A binder at this site has to cover exposed, greasy loop residues while also satisfying the acidic and polar side chains beside them. The target was an antibiotic biosynthesis monooxygenase from Lichenihabitantaceae, and the binder was a nanobody. All structures and binding outcomes described here were computed predictions, not measurements.

Target sequence: MALFGIMALCATVSMAQAAEPVTVMTLIDAIPDQFVPQNEEKAQALLKQMNSDTQGEPGLVSFTILRETVHPNHFALLELWKSEGDFAKHLEAVHTRKFRNDLQPLIGSPYDTIVTTAMQ

Starting nanobody: QVQLQESGGGLVQAGGSLRLSCAASGRTSGIKVVGWFRQAPGKEREFVAAVLWDDGITYYADSVKGRFTISRDNAKNTVFLQMNSLKPEDTAVYYCAGYILDTSSPPKRFSTYWGKGTQVTVSS

This is the structural model for those sequences.
């Protein structure tokens, strides 16, 4: 019996280990313009540059910049990645580290990042 | 609650110097920035100077660059404004303000807190 289908069994086992998508939310509280003129515009420009620089990275599904309507110095990034590993590689990118360094003086403190998975 | 208290105002002749102090007290979990503002009679309140708390980066209004220096003492939660080469146009009430995290108010949020102001009068 020359046909045991061993190849099919090996292939199916490998596919069961696909990583789960992650949703990443980053909250950014920029120093108000009254203390630092045009600081909110500078923060918005950095977020737009980050979006542009992130396009084409492996595993990026979407990148959305949000701004609070009542407190216009509050921003959020809503990112969907195919896996946590893809997001981790994004964190190591040169442009991501530059973005974090350039943002720091505009926010005056570390920002929060929350990595989640969807509940089914 | 967070309170800001200014001191060091007074009467000085043109060309003279004053040093303003602003002390922050109360329950703070963090300070992002502290700044000085001023309001002359019949005018809008205007920005003078600010210092970022962690990095020490400073900002100045063009009208005071080279004459005024803002500094801070993190250990005492105190900010100073050294005002040199004072002009009659610098006459105003000077206000301290900060973008400060107050832990007594949920949810945790930075808000702007203002001092009561201190009068600076520069005579010609």
């Amino acid at each position: 019996m020359a046909l045991f289908g061993i190849m099919a069994l090996c292939a199916t086992v490998s596919m069961a280990q696909a990583a789960e998508p992650v949703t990443v939310m980053t909250l950014i509280d920029a120093i108000p313009d009254q203390f630092v003129p045009q600081n909110e515009e500078k923060a918005q420009a950095l977020l737009k540059q980050m979006n542009s620089d992130t396009q084409g990275e492996p595993g990026l599904v979407s990148f959305t910049i949000l701004r609070e309507t009542v407190h216009p110095n509050h921003f959020a990034l809503l990112e969907l990645w195919k896996s946590e590993g893809d997001f981790a590689k994004h964190l190591e990118a040169v442009h991501t580290r530059k973005f974090r360094n350039d943002l720091q003086p505009l926010i005056g403190s570390p920002y929060d990042t929350i990595v989640t998975t969807a509940m089914q | 609650q967070v309170q800001l208290q200014e001191s060091g105002g007074g009467l000085v002749q043109a060309g003279g110097s004053l040093r303003l102090s602003c002390a922050a007290s109360g329950r703070t979990s963090g300070i992002k920035v502290v700044g000085w503002f001023r309001q002359a009679p019949g005018k809008e309140r205007e920005f003078v100077a600010a210092v970022l708390w962690d990095d020490g980066i400073t900002y100045y209004a063009d009208s005071v660059k080279g004459r005024f220096t803002i500094s801070r003492d993190n250990a005492k939660n105190t900010v100073f404004l050294q005002m040199n080469s004072l002009k009659p146009e610098d006459t105003a009430v000077y206000y301290c303000a900060g973008y400060i995290l107050d832990t007594s108010s949920p949810p945790k949020r930075f808000s702007t807190y203002w001092g009561k102001g201190t009068q600076v009068t520069v005579s010609s």

Numbering is sequential along each chain and follows no antibody scheme. In the starting model, binder residues V33, F37, F47, A97, Y99 and T112 surrounded target F35. Each trial was made on, and compared with, the parent sequence, meaning the best design up to that point.

## Trial 1: Y99L

Y99L was worth a look because it impaired predicted binding. In CDR3, Y99 had hydrogen-bonded to target D29 and N73 and rested against D29, P32 and F35. The variant could not be placed reliably on the target. Leucine has no hydroxyl, so a plausible cause was the loss of polar contacts with nothing to replace them.

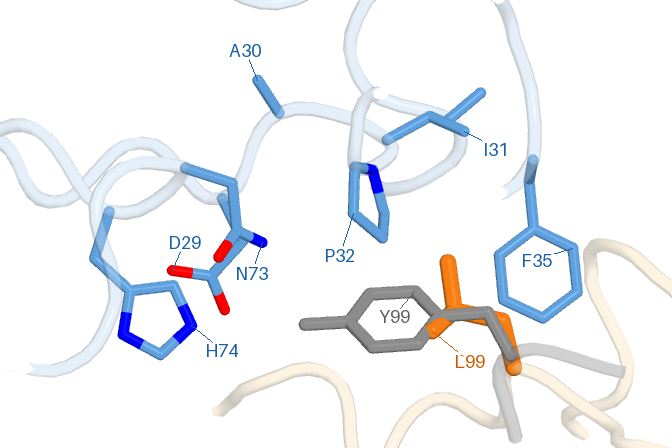
Y99L near target D29, P32, F35 and N73, with the old side chain gray, the new one orange and target residues blue. Only one of the repeated predictions is pictured each time, with dashes for its possible hydrogen bonds; the text follows the consensus of the predictions, so the two can differ.

## Trial 2: K32L and F110E

Given K32L and F110E, predicted binding dropped. K32 in CDR1 had hydrogen-bonded to target S109 and the backbone of D29 and I107, whereas leucine only lay against target G108. In CDR3, E110 gained a hydrogen bond to target H74 but sat near the like charge of D29, and binder Y99 lost its contacts with that aspartate. Either mutation could have been responsible.

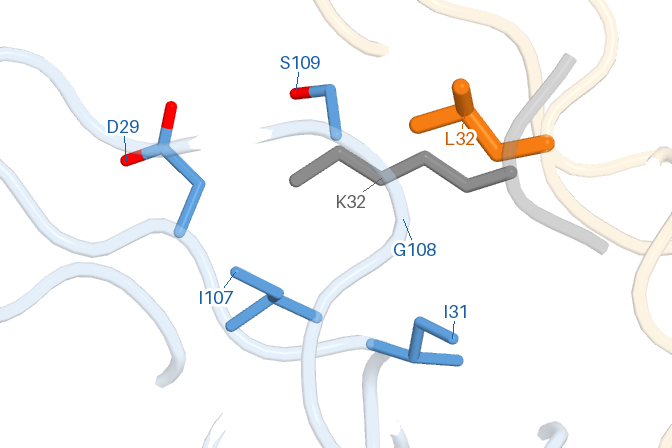
K32L beside target D29, I31, I107, G108 and S109.

## Trial 3: I57F and Y99L

The prediction for I57F with Y99L was a large impairment. I57 in CDR2 had only grazed target P105, while Y99L again removed the tyrosine's hydrogen bonds. No dependable model of the complex emerged, so the contacts could not explain the size of the loss.

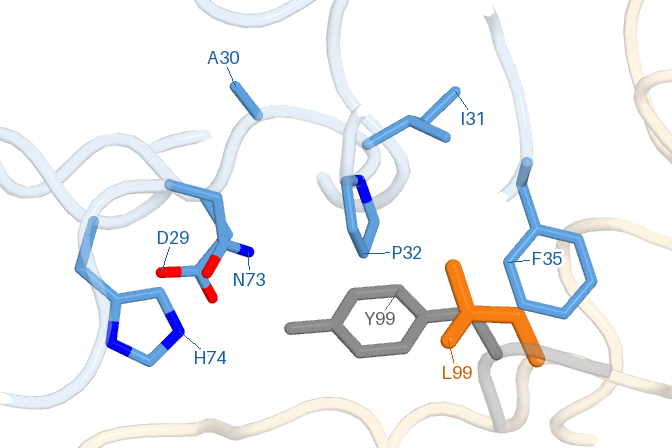
Y99L among target D29 to P32, F35, N73 and H74.

## Trial 4: Y99L and S111I

Y99L and S111I left the modelled hold on the target far looser than that of the parent sequence. S111 in CDR3 had made no consistent target contact, and the variant's placement was uncertain. A branched side chain may have disturbed the loop, adding to the loss of the tyrosine.

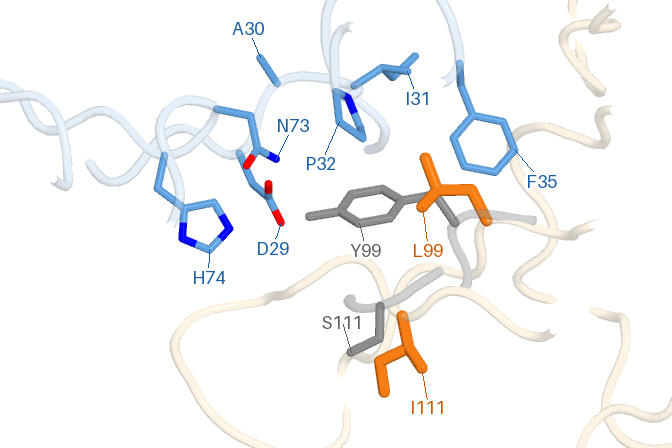
Y99L and S111I with target D29, P32, F35, N73 and H74.

## Trial 5: K32L and Y99L

The computed grip of the variant carrying K32L and Y99L loosened sharply, and it found no reliable bound position. Both original side chains had hydrogen-bonded to target D29, the lysine to its backbone. Two leucines probably left that polar patch poorly satisfied.

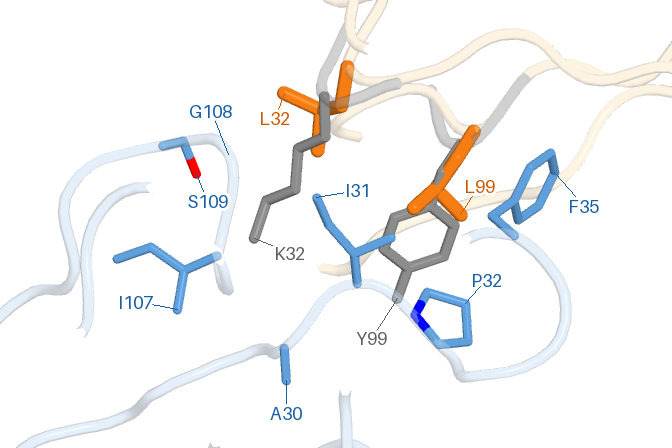
K32L and Y99L with target I31, P32, F35 and I107 to S109.

## Trial 6: Y59R and G98N

For Y59R and G98N, the predicted consequence was worse binding. Y59 in CDR2 had leaned on target V36, and G98 in CDR3 had just reached target F35. The new complex was too uncertain to interpret, leaving open which mutation did the harm.

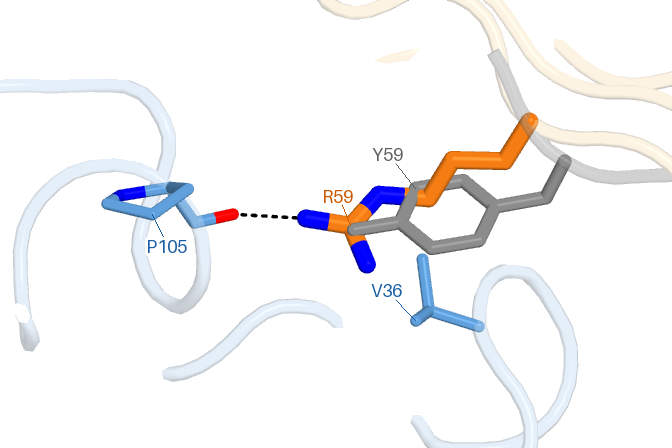
Y59R with target V36 and P105.

## Trial 7: D54E

D54E was of interest because it hardly moved predicted binding. D54 in CDR2 had brushed target G108 and S109, and glutamate merely brushed G108. Keeping the charge at so marginal a contact probably changed little. The starting nanobody remained the parent sequence.

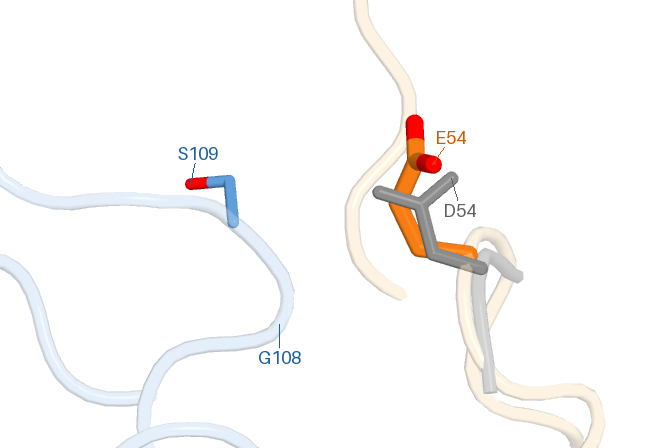
D54E beside target G108 and S109.

## Trial 8: Y99V and F110R

With Y99V and F110R, computed binding fell steeply. Valine could not supply the tyrosine's hydrogen bonds to target D29 and N73. F110 had lain at the edge of target D29, so arginine might have formed a salt bridge, but there was no trustworthy structure to show one.

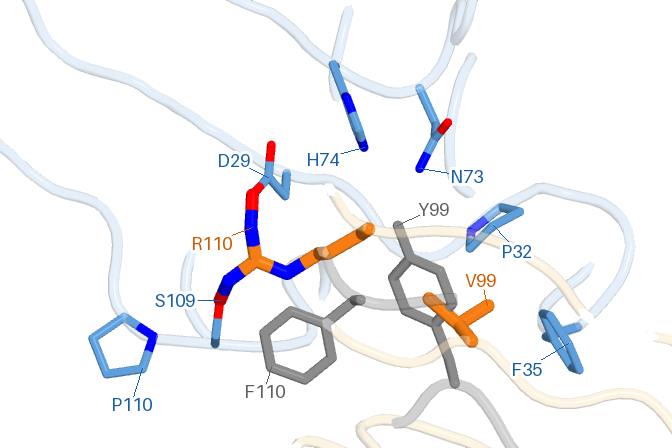
Y99V and F110R with target D29, P32, F35, N73, H74 and S109.

## Trial 9: D54N, Y99L and F110E

D54N, Y99L and F110E together were a predicted improvement and became the parent sequence. L99 kept nonpolar contact with target P32 and F35, while E110 hydrogen-bonded to target N73 and H74 and made a backbone hydrogen bond with H71. N54 stayed peripheral. Elsewhere, binder F47 reached target P37, binder I57 and Y59 engaged target P105, and binder K32 let go of target I107.

Y99L had been unfavorable alone, so its effect depended on its company. Glutamate plausibly took over the tyrosine's polar role, although no variant isolated its contribution.

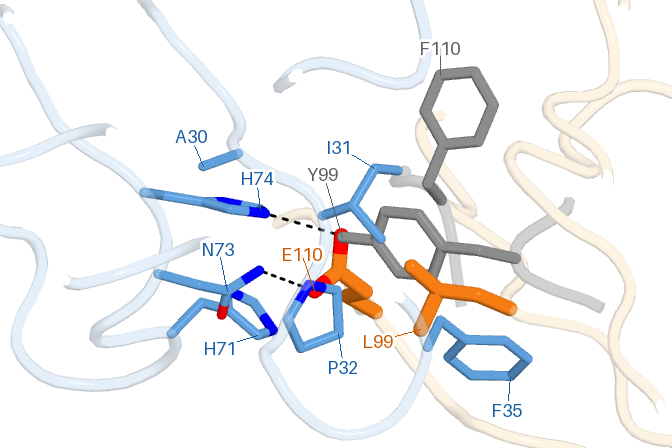
Y99L and F110E with target P32, F35, H71, N73 and H74.

## Trial 10: I57F

I57F left the predicted hold tighter than in the parent sequence and was kept. Isoleucine had touched target P105, whereas the broader ring lay across both Q104 and P105, probably covering this helical patch better. Binder K32 also gained a salt bridge with target D29.

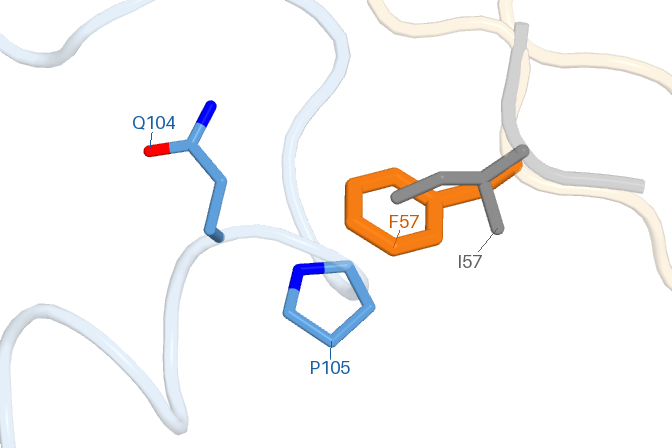
I57F against target Q104 and P105.

## Trial 11: K108G

The modelled grip of the K108G variant loosened. This CDR3 lysine had formed salt bridges with target D29 and E68 and a hydrogen bond to H74, while glycine made no lasting contact. Binder E110 lost target H71 and sat near the like charge of D29, and binder T112 lost its hydrogen bond to target Q34. Such scattered changes suggested that glycine unsettled the loop as well as removing a charge.

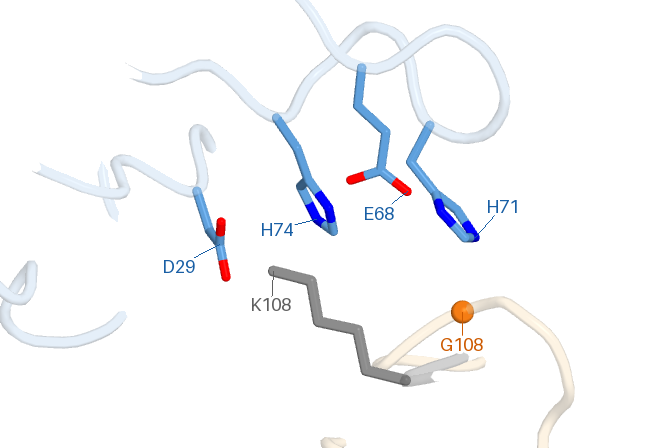
K108G with target D29, E68, H71 and H74.

## Trial 12: K32R and D55S

For K32R and D55S, the computed result was better binding, and both were carried forward. Arginine kept the salt bridge with target D29 and the contact with G108, and rested on S109 where lysine had hydrogen-bonded. In CDR2, S55 gave up the aspartate's hydrogen bond to target Q104. These contacts did not readily explain the gain.

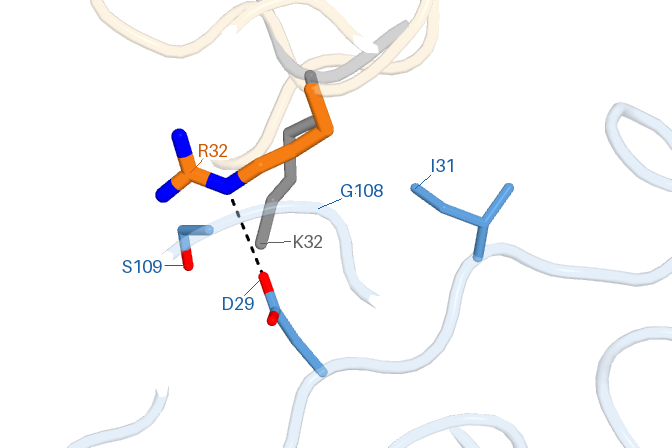
K32R with target D29, I31, G108 and S109.

## Trial 13: A97F and K108R

A97F with K108R deserved attention because it greatly impaired predicted binding. R108 bridged to target D29 as well as E68, while binder R32 lost its own bridge to D29. F97 in CDR3 still touched target F35, but binder V33 and F47 lost target F35 and P37, respectively. Crowding by the new ring and competition between the arginines were both possible causes.

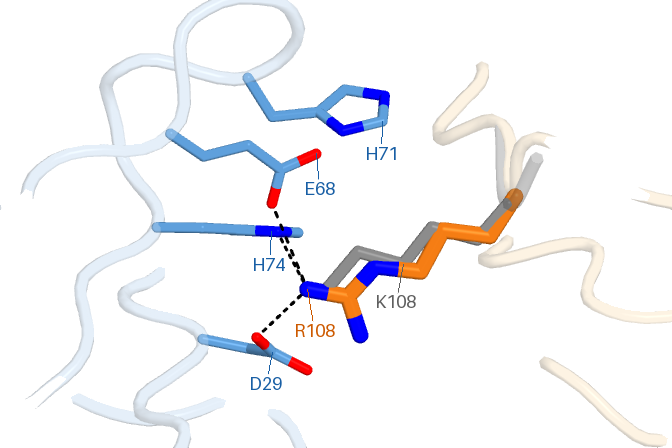
K108R with target D29, E68, H71 and H74.

## Trial 14: Y59G

Given Y59G, modelled binding declined. The tyrosine had lain against target V36 and P105 and hydrogen-bonded to the P105 backbone. Glycine kept none of this, suggesting that the side chain mattered as a link between two stretches of the target.

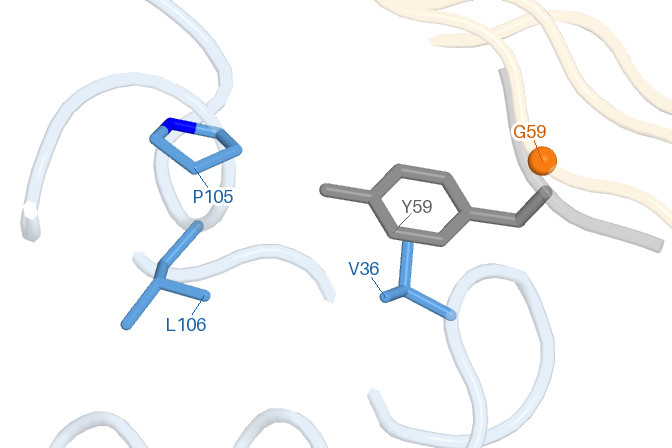
Y59G with target V36, P105 and L106.

## Trial 15: V33T and F57Y

V33T with F57Y was a predicted wash, and neither was kept. T33 in CDR1 met target I31 and F35 as valine had, and Y57 covered target Q104 and P105 as phenylalanine had. Both roughly preserved shape, and the added hydroxyls found no evident partners.

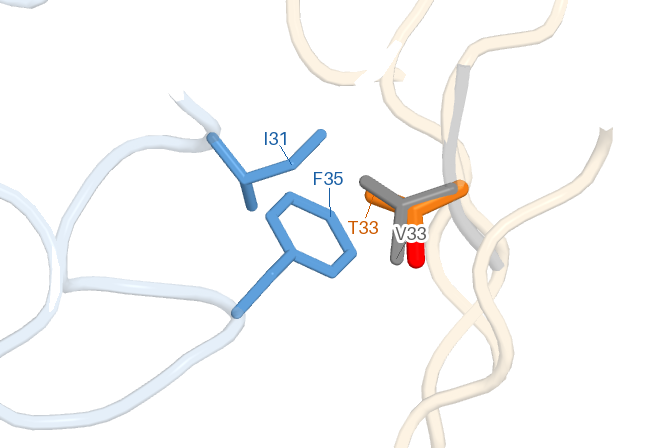
V33T beside target I31 and F35.

## Trial 16: N54L and K108N

N54L and K108N left the computed hold about as it was, so the parent sequence stood. Binder position 54 traded a hydrogen bond to the backbone of target G108 for packing against S109. N108 only skimmed target H71, losing the lysine's bonds to E68 and H74. Either leucine compensated, or those bonds mattered less than K108G had implied.

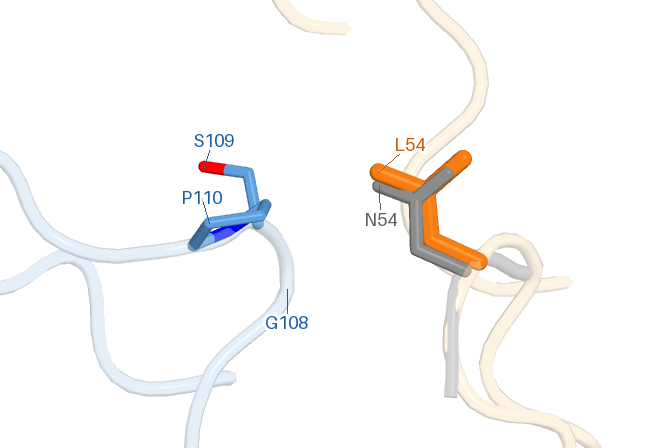
N54L with target G108, S109 and P110.

## Trial 17: V33A and G98D

The predicted grip of the variant with V33A and G98D tightened, and both mutations were kept. A33 still touched target F35 but no longer I31, which binder L99 now reached. D98, like the glycine, scarcely met target F35. The smaller alanine may have made room for L99, but the two mutations were not tested separately.

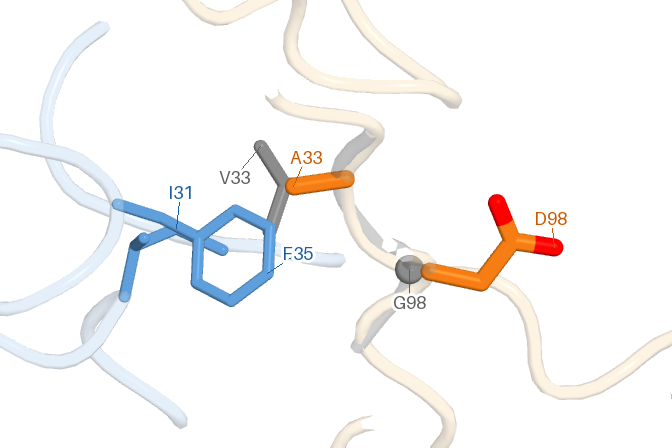
V33A and G98D with target I31 and F35.

## The best design and what the target favored

The best design came from trial 17 and was predicted to bind far better than the start, with a confidently modelled interface. It carried K32R, V33A, D54N, D55S, I57F, G98D, Y99L and F110E.

Final nanobody: QVQLQESGGGLVQAGGSLRLSCAASGRTSGIRAVGWFRQAPGKEREFVAAVLWNSGFTYYADSVKGRFTISRDNAKNTVFLQMNSLKPEDTAVYYCADLILDTSSPPKRESTYWGKGTQVTVSS

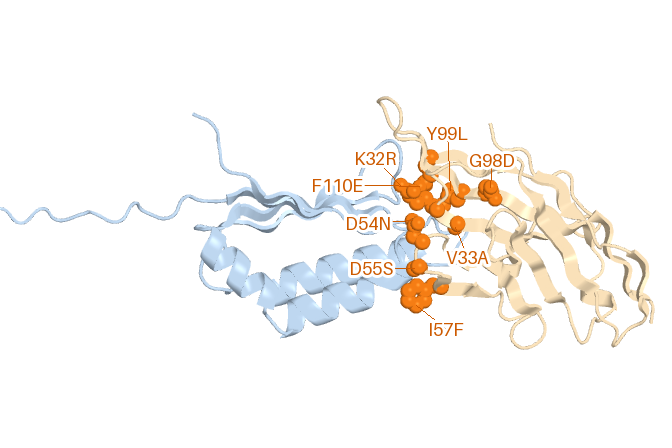
The final complex, with the target pale blue, the binder pale orange and side chains that differ from the start as orange spheres.

The predictions favored a largely nonpolar pocket around target F35, built from small A33 and A97, aromatic F37 and F47, and L99 and T112. They also favored aromatic rings at binder positions 57 and 59 over target P105. On the polar side, they favored a positive residue at binder position 32 facing target D29, and E110 as a hydrogen-bond partner for target H71, N73 and H74. Binder K108 paired with target E68, although asparagine was tolerated there alongside N54L.

The predictions argued against glycine at binder positions 59 and 108, and against removing Y99 without another partner for the polar patch. K32L, Y59R with G98N, and A97F with K108R also looked best avoided, though each was seen only in combination.